Editing a 64-residue minibinder against a Tse2 toxin domain protein

The target is a Tse2 ADP-ribosyltransferase toxin domain-containing protein from Pseudomonadota: MPTTKTDLFRAMKTGQSDGEFHIEGVARDGLLYPRFEATEYYDADKVKRVSQADIDIKRNDVSGELEVQTKGGTSLHDKSGWFGHDDWRYFQIPNGTDYPEGIVLHKGKGAKQNRARTVRATHYQIEPKIPMTVDAFKGALDTFARAAVVRSIALAKAVK

The starting binder is: MSRSEELEEEIRKIVSGLIKEGFYDRMDIIMEALAILDDLGYIDGSEDSIDLEEVRDRIKNALR

In silico complex, binder last:
């Protein structure tokens, strides 16, 4: 079972992450989902913009199922607060959290400074190891989030 | 040139430069470009700064 080698943090925008990250030790679904589909919004100047998907999806020619590709995935940082706290909350994946064999953690190039937040962090990306159905990827991501919550609770109990 | 047009031109220059430097991973390019734009003052709450999520999305669009 692969394990995380550092603390990792998922930035979640307030409107999408209101409430607790878990209920009675069970992580909520979707905490680690990337944007699967492009969406439209209007910027401050009332210009229509597109928020692109974070991961490519292609139809498998044999099965007919939609599959996530290995390019793209879910952004994480090894420090909390890279985007600040005004509109963002951070879901923690503690160091030593087990994750499914079907996903990989791609470590980005060296730590980047966010001067506005005085935070320096290395970016990581959760990627499918091979193409898989969207539902399979969602399941792997939810399993990972659940493992993170279980470990967080266990670590909190161990600190007496 | 509008501020939006200036930002998009700057993003194009930065992304092109990163590709020339050998960056190939889409997410690495996005994160590096964000850091450069932050250094240039486009993000840090200056009069001309815009939301981090919007800047990220514009970089993603430039990579299409």
């Amino acid at each position: 079972m692969p394990t995380t080698k550092t603390d990792l943090f998922r930035a979640m925008k307030t409107g999408q992450s209101d409430g607790e990250f878990h209920i009675e030790g069970v992580a909520r679904d979707g905490l680690l989902y990337p944007r699967f589909e492009a969406t439209e919004y209007y910027d401050a100047d009332k210009v229509k913009r597109v928020s692109q998907a974070d991961i490519d999806i292609k139809r498998n020619d044999v099965s007919g199922e939609l599959e996530v590709q290995t390019k793209g995935g879910t952004s994480l940082h090894d420090k909390s607060g890279w985007f600040g706290h005004d509109d963002w909350r951070y879901f923690q994946i503690p160091n030593g959290t087990d994750y499914p064999e079907g996903i990989v953690l791609h470590k980005g190039k060296g730590a980047k400074q966010n001067r506005a937040r005085t935070v320096r962090a290395t970016h990581y990306q959760i990627e499918p190891k091979i193409p898989m159905t969207v539902d399979a990827f969602k399941g792997a991501l939810d399993t990972f989030a659940r493992a993170a919550v279980v470990r967080s609770i266990a670590l909190a109990k161990a600190v007496k | 040139m509008s501020r939006s047009e200036e930002l998009e031109e700057e993003i194009r220059k930065i992304v092109s430069g990163l590709i020339k430097e050998g960056f190939y991973d889409r997410m690495d390019i996005i994160m590096e470009a964000l850091a450069i734009l932050d250094d240039l003052g486009y993000i840090d709450g200056s009069e001309d700064s815009i939301d981090l999520e919007e800047v990220r999305d514009r970089i993603k669009n430039a990579l299409r």

The site spans several strands and loops of the target. It offers aromatic side chains (Tyr41, His77, Trp82, Phe83, His123), basic ones (Arg35, Lys71, Lys109, Lys112) and acidic ones (Asp54, Glu127). All structures and binding outcomes here are computed predictions, and none has been measured in an assay. The starting binder, which has no reliable modelled position on the target, serves as the first lead.

1. The first mutant has alanine in place of Ser49. Predicted affinity for the target is reduced. The edit removes a hydroxyl from a binder loop, but neither version docks convincingly, so there are no contacts to explain the drop.

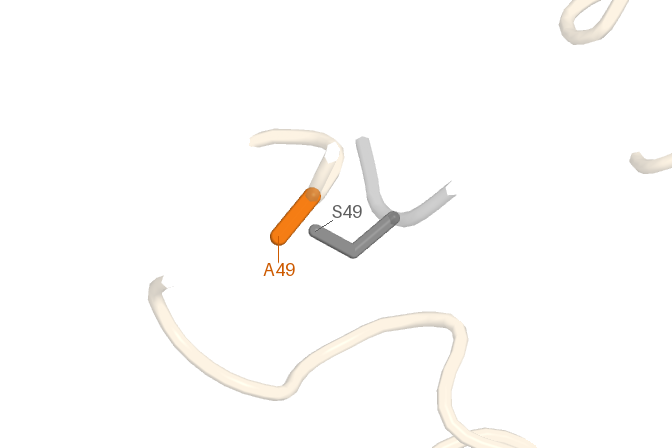
Alanine (orange) in place of Ser49 (gray), with no target residue, otherwise shown in blue, near enough to draw. The close-ups each come from a single predicted structure, whose polar contacts are dashed; the text counts only contacts that most of the models share.

2. Next come asparagine in place of Met27 and glutamate in place of Asp28, both in helix 2. The pair enhances predicted affinity and becomes the current lead. A defined pose appears, with Asn27 hydrogen bonding to target Gln125 and the backbone of target Asp54 and Gly73. Glu28 lies against target Gly108 and His123 and bonds to the backbone of target Lys109. An amide and a longer acid plausibly suit this exposed backbone, though their contributions cannot be separated here.

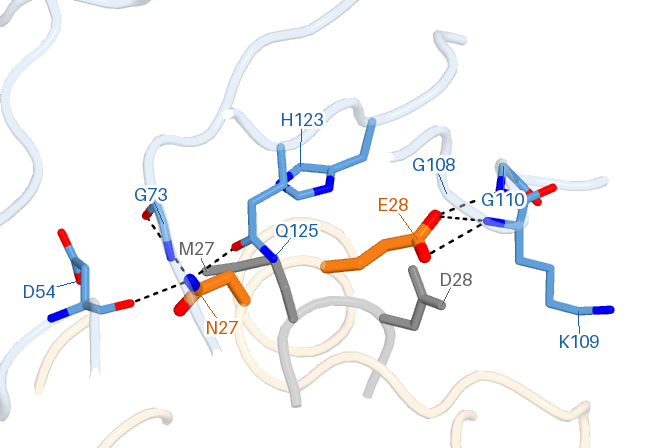
Asparagine in place of Met27 and glutamate in place of Asp28, with target Asp54, Gly73, Lys109 and Gln125.

3. The mutant with phenylalanine in place of Met31 and asparagine in place of Ser46 is expected to bind less tightly than the current lead. In helix 2, Met31 touches target Ser75, His77, Phe83 and His123; the ring keeps both histidines but trades the others for target Trp82 and Lys112. The binder shifts, and its Glu21 and Tyr24 lose hydrogen bonds. Loop position 46 makes no lasting contact either way, yet either edit could be responsible.

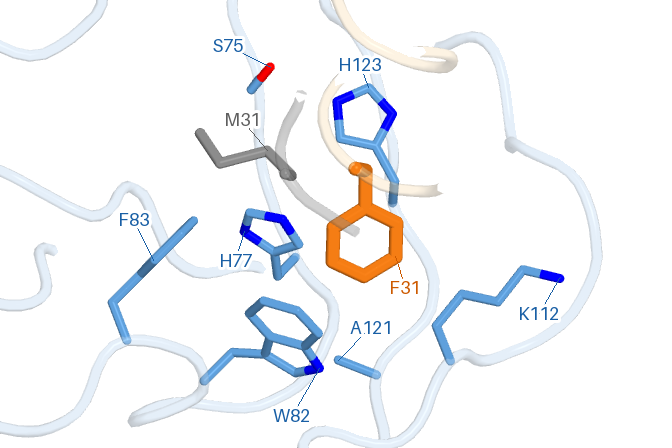
Phenylalanine in place of Met31, among target His77, Trp82, Phe83, Lys112 and His123.

4. With arginine in place of Asp25, phenylalanine in place of Met31 and methionine in place of Lys60, predicted affinity is improved, and all three are carried forward. Loop residue Asp25 bonds to target Gln125 but sits near the like-charged target Glu127, whereas Arg25 forms a salt bridge with that acid. Phe31 again meets target His77, Trp82 and His123 as the pose shifts. In helix 3, Met60 stays against target Gln52, giving up the lysine's salt bridge to target Asp54 but removing a positive charge beside target Arg35. Since Phe31 also appears in the previous mutant, relief of charge repulsion is a reasonable guess at the difference.

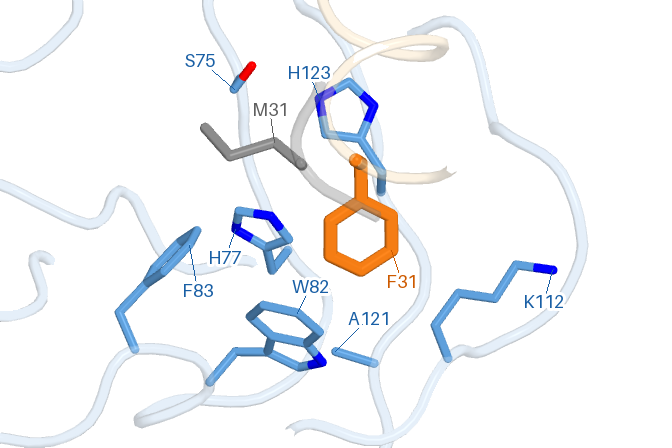
Phenylalanine in place of Met31, with target His77, Trp82, Lys112, Ala121 and His123.

5. Alanine in place of Glu28 sharply reduces predicted affinity. In the current lead, the glutamate hydrogen bonds to target His106 and the backbone of target Lys109. A methyl group can do neither, and the binder no longer has a dependable pose. This single edit suggests that Glu28 is an anchor.

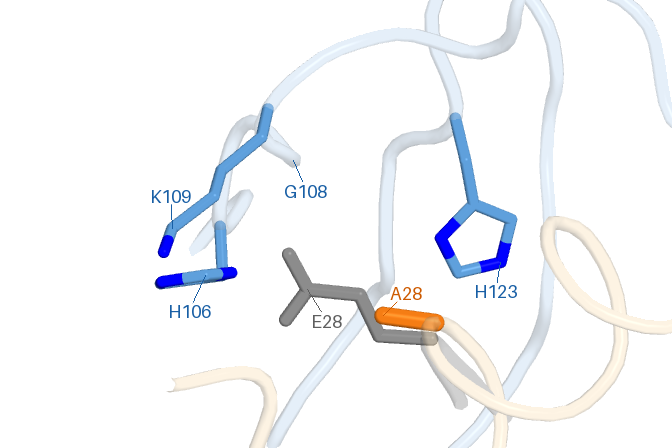
Alanine in place of Glu28, near target His106, Gly108 and Lys109.

6. A mutant with tyrosine in place of Asn27 and isoleucine in place of Asn61 is predicted to bind far less tightly than the current lead. Asn27 bonds to target Gly73 and Gln125, and Asn61, in helix 3, to target Val50 and Gln52. With both amides gone, docking becomes uncertain, perhaps through lost hydrogen bonds or crowding by the ring.

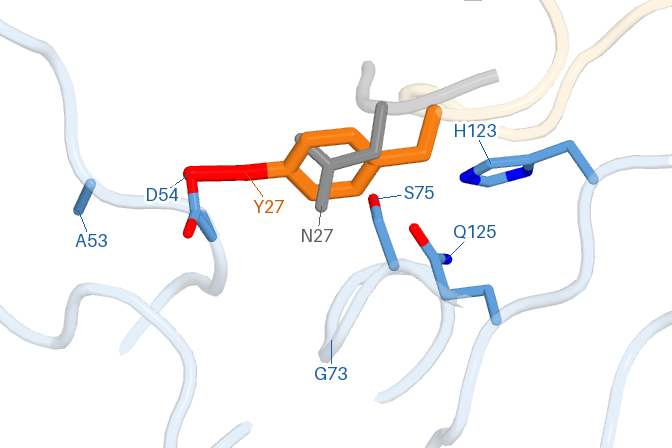
Tyrosine in place of Asn27, near target Asp54, Gly73 and Gln125.

7. With tyrosine in place of Glu28 and tyrosine in place of Gly45, computed affinity is greatly reduced. Loop residue Gly45 only grazes target Arg115, while Glu28 holds the backbone of target Lys109. No credible pose remains. Losing the glutamate could be enough, as in mutant 5, so this says little about position 45.

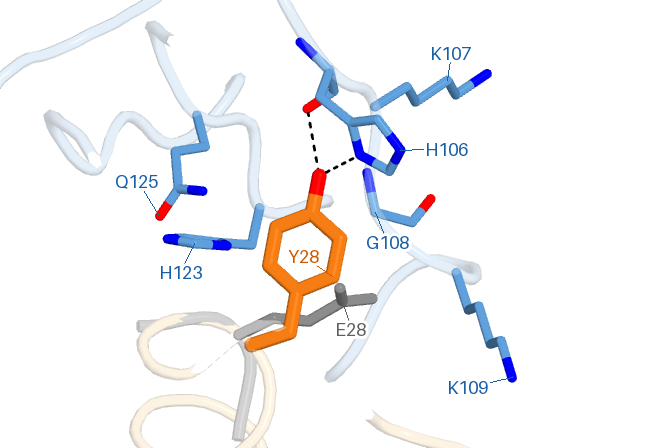
Tyrosine in place of Glu28, beside target His106, Gly108 and Lys109.

8. Putting histidine in place of Glu32 and glutamine in place of Arg64 enhances predicted affinity, and both join the current lead. In helix 2, Glu32 has a salt bridge to target Lys112; His32 instead rests against that lysine and hydrogen bonds to the backbone of target Lys109. Terminal Gln64 just brushes target Gln52, where the arginine has no steady partner. Binder Leu34 also reaches target Trp82, and Arg25 takes over Glu28's hydrogen bond to target His106. The contacts point toward His32, but it is not tested alone.

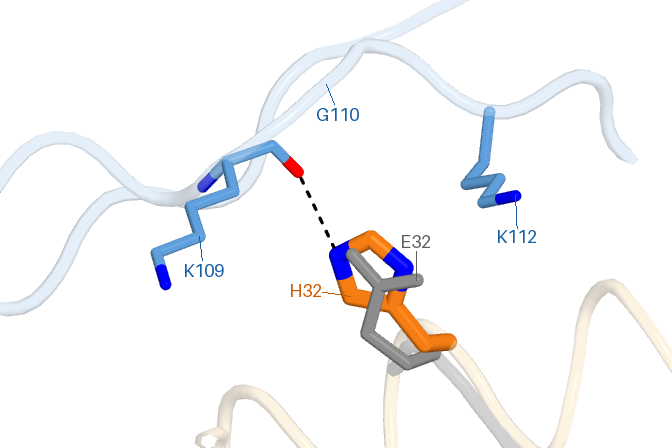
Histidine in place of Glu32, with target Lys109, Gly110 and Lys112.

9. The mutant with tyrosine in place of Phe31 and threonine in place of Arg56 is expected to bind much more weakly than the current lead. Phe31 nestles among target His77, Trp82, Lys112 and His123, and Arg56 in helix 3 pairs with target Asp54. The mutant cannot be placed reliably, which could reflect a poorly accommodated hydroxyl, the missing salt bridge or both.

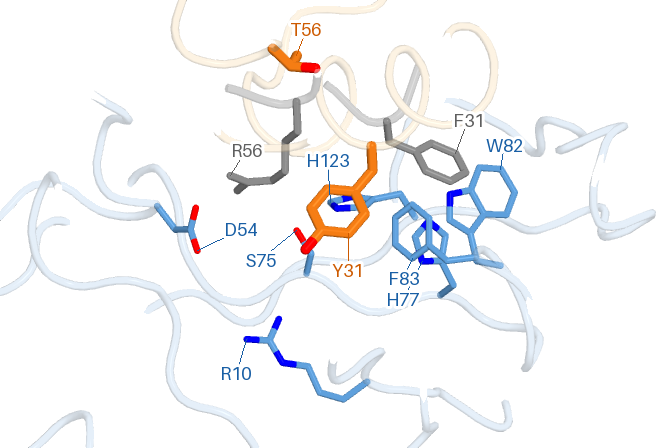
Tyrosine in place of Phe31 and threonine in place of Arg56, with target Asp54, His77, Trp82 and His123.

10. With tyrosine in place of Arg25, predicted affinity is greatly reduced. The ring still lies against target Lys71 and His106, but the salt bridge to target Glu127 and the hydrogen bond to that histidine disappear. Binder Asn61 also releases target Val50, while Leu52 gains contact with target Trp88. Packing alone seems a poor substitute for arginine's charge and hydrogen bonding.

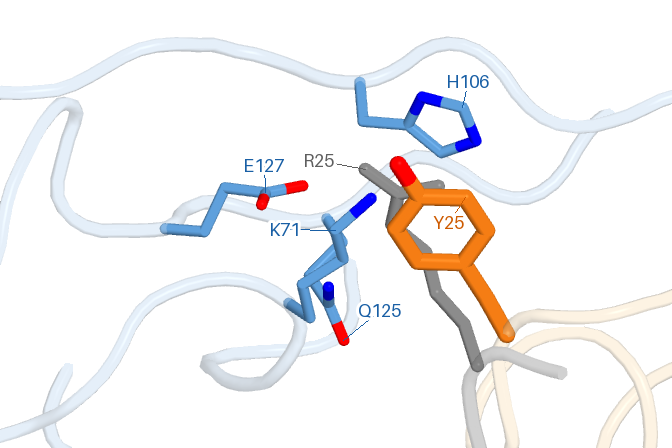
Tyrosine in place of Arg25, among target Lys71, His106 and Glu127.

11. Isoleucine in place of Arg58 is about neutral for predicted affinity and is not kept. This helix 3 arginine sits near the like-charged target Arg49, which isoleucine hardly reaches. Removing a possible repulsion apparently gains little at such a loosely engaged position.

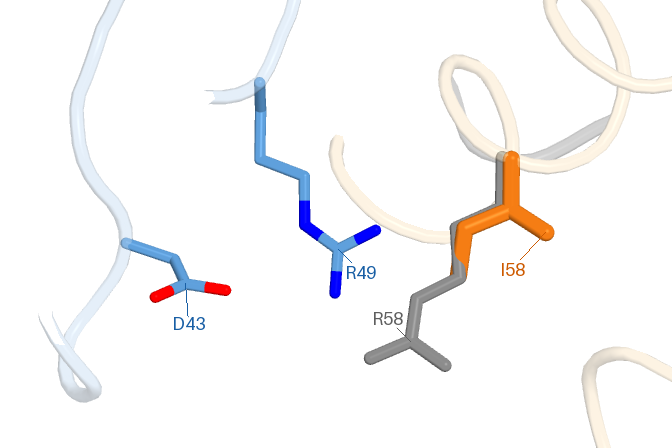
Isoleucine in place of Arg58, near target Asp43 and Arg49.

12. A mutant with asparagine in place of Arg25, methionine in place of Leu52 and tyrosine in place of Met60 is predicted to bind far less tightly than the current lead. Asn25 only skims target His106 and Glu127, with no salt bridge. In helix 3, Met52 meets target Trp88 where leucine grazes target Phe83, and Tyr60 keeps the contact with target Gln52. Binder His32 also loses its bond to target Lys109. Removing Arg25 is the likeliest cause, given mutant 10.

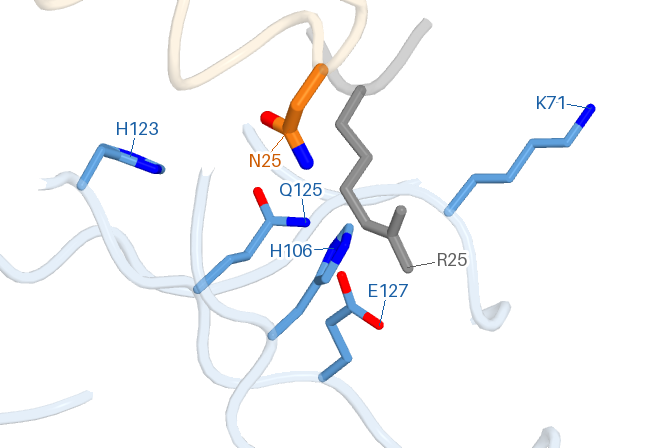
Asparagine in place of Arg25, with target His106, His123, Gln125 and Glu127.

13. With glutamine in place of Glu28, tyrosine in place of Arg56 and arginine in place of Asp57, modelled affinity falls steeply. The edits neutralize the acid at the backbone of target Lys109, remove the salt bridge to target Asp54, and reverse the charge of a helix 3 residue that bonds to target Tyr41 and Ser51. No trustworthy pose survives, and any of the three could contribute.

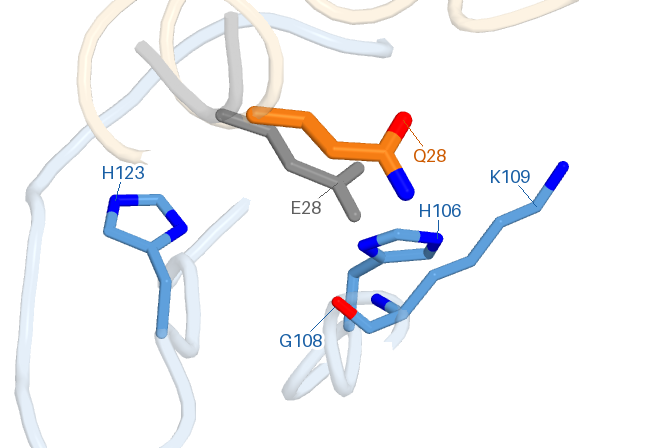
Glutamine in place of Glu28, overlaid on the earlier pose, with target His106, Gly108 and Lys109.

14. Combining lysine in place of Glu28, tyrosine in place of Phe31 and tryptophan in place of Asp44 strongly reduces predicted affinity. The binder again lacks a clear placement. Loop residue Asp44 has no stable contact to lose, so suspicion falls on helix 2: lysine cannot accept a hydrogen bond from the backbone of target Lys109, and tyrosine may fit poorly beside target His77 and His123.

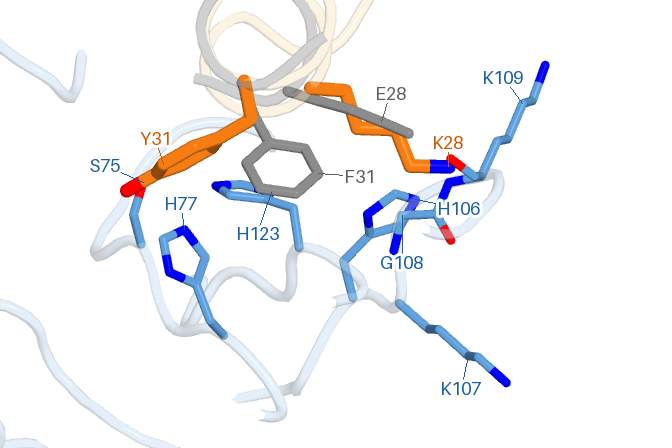
Tyrosine in place of Phe31 and lysine in place of Glu28, overlaid on the earlier pose, with target His77, Lys109 and His123.

15. The mutant with tyrosine in place of Arg25 and histidine in place of Glu54 is expected to bind much less tightly than the current lead. In helix 3, His54 removes an acid from beside target Asp43 and leans on target Arg49. Tyr25 again forfeits the salt bridge to target Glu127, and any benefit from the histidine appears too small to compensate.

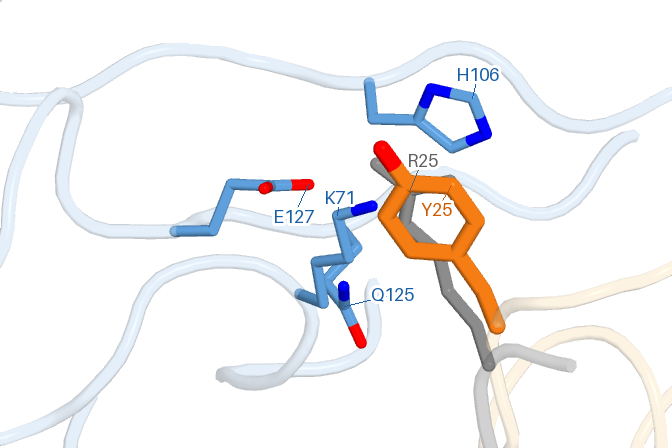
Tyrosine in place of Arg25, with target Lys71, His106, Gln125 and Glu127.

16. With alanine in place of Gly22 and glutamine in place of Phe31, predicted affinity is greatly reduced. Gly22 only brushes target Lys109, whereas Phe31 sits among target His77, Trp82 and His123, and the mutant finds no convincing pose. A flexible amide probably replaces that ring poorly, although losing a glycine could also strain the binder's loop.

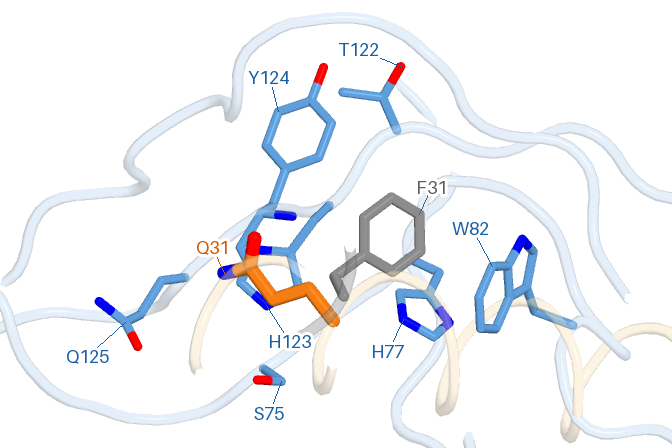
Glutamine in place of Phe31, overlaid on the earlier pose, with target His77, Trp82 and His123.

17. Isoleucine in place of Gly45 enhances predicted affinity and is carried forward. The glycine has no steady contact, while Ile45 settles against target Trp82, Phe83 and Asn114, probably burying more of the aromatic patch. Binder Arg56 gains a hydrogen bond to the backbone of target Gln52. Binder Asn61 loses its bond to target Val50, which suggests that the same loss is not the main problem in mutant 10.

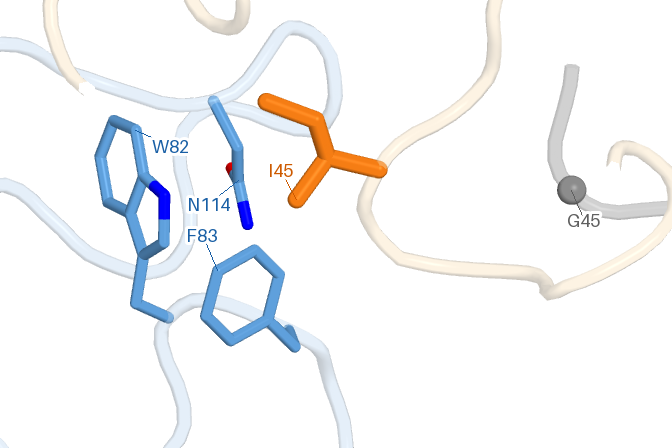
Isoleucine in place of Gly45, with the earlier binder overlaid on the mutant's pose, beside target Trp82, Phe83 and Asn114.

18. A mutant with glutamine in place of Ala35, leucine in place of Asp48 and asparagine in place of Asp57 is predicted to bind far less tightly than the current lead. In helix 2, Gln35 keeps target Trp82 but exchanges target Lys112 for Arg120. Leu48 removes a loop acid near target Asp87 and makes no lasting contact. Asn57 still bonds to target Tyr41 but loses target Ser51 and the salt bridge to target Arg35. The pose shifts, taking Phe31 and His32 off target Lys112. Bulk at 35 and lost charge at 57 are both plausible causes.

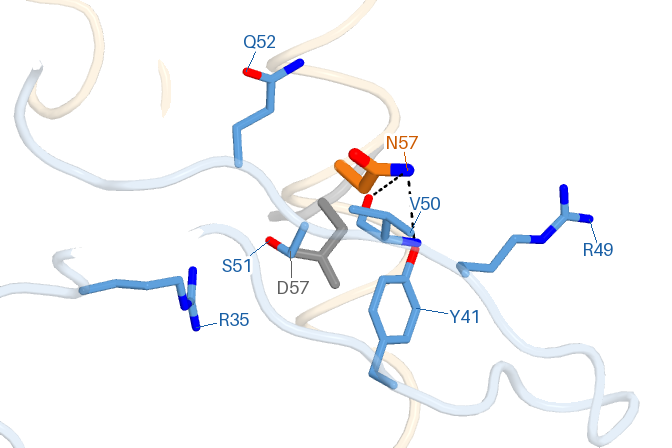
Asparagine in place of Asp57, with target Arg35, Tyr41, Val50 and Ser51.

The best design overall is mutant 17, which has a confidently modelled interface and far better predicted binding than the start. It carries Arg25, Asn27, Glu28, Phe31, His32, Ile45, Met60 and Gln64: MSRSEELEEEIRKIVSGLIKEGFYRRNEIIFHALAILDDLGYIDISEDSIDLEEVRDRIMNALQ

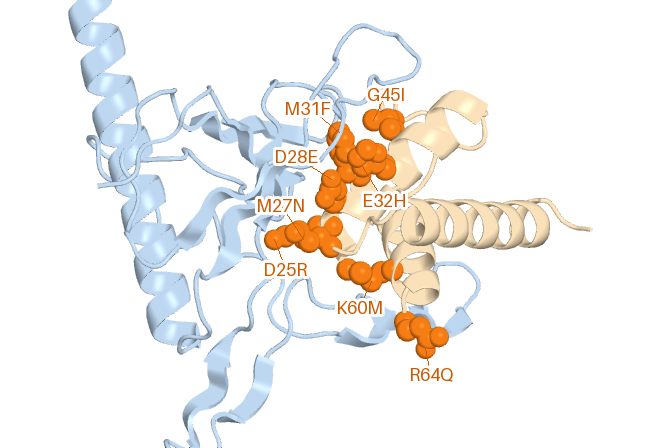
The final complex, with the target pale blue, the binder pale orange and side chains that differ from the start as orange spheres.

The predictions favor an interface built on the binder's helix 2 and its flanking loops. Single edits give the firmest evidence: arginine at 25 to pair with target Glu127, glutamate at 28 to reach the backbone of target Lys109, and a hydrophobic isoleucine at 45 against target Trp82 and Phe83.

Combined edits give softer support to a small amide at 27 for target Gly73 and Gln125, phenylalanine at 31 among the target's rings, histidine at 32 beside target Lys112, and a small residue at 35. On helix 3, the models favor complementary charges, with Arg56 facing target Asp54 and Asp57 facing target Arg35.

The changes to avoid, by these predictions, are trading Arg25 for a neutral residue and stripping the acid from position 28. Tyrosine or glutamine at 31 and loss of the native charges at 56 and 57 also look risky, though they appear only alongside other edits.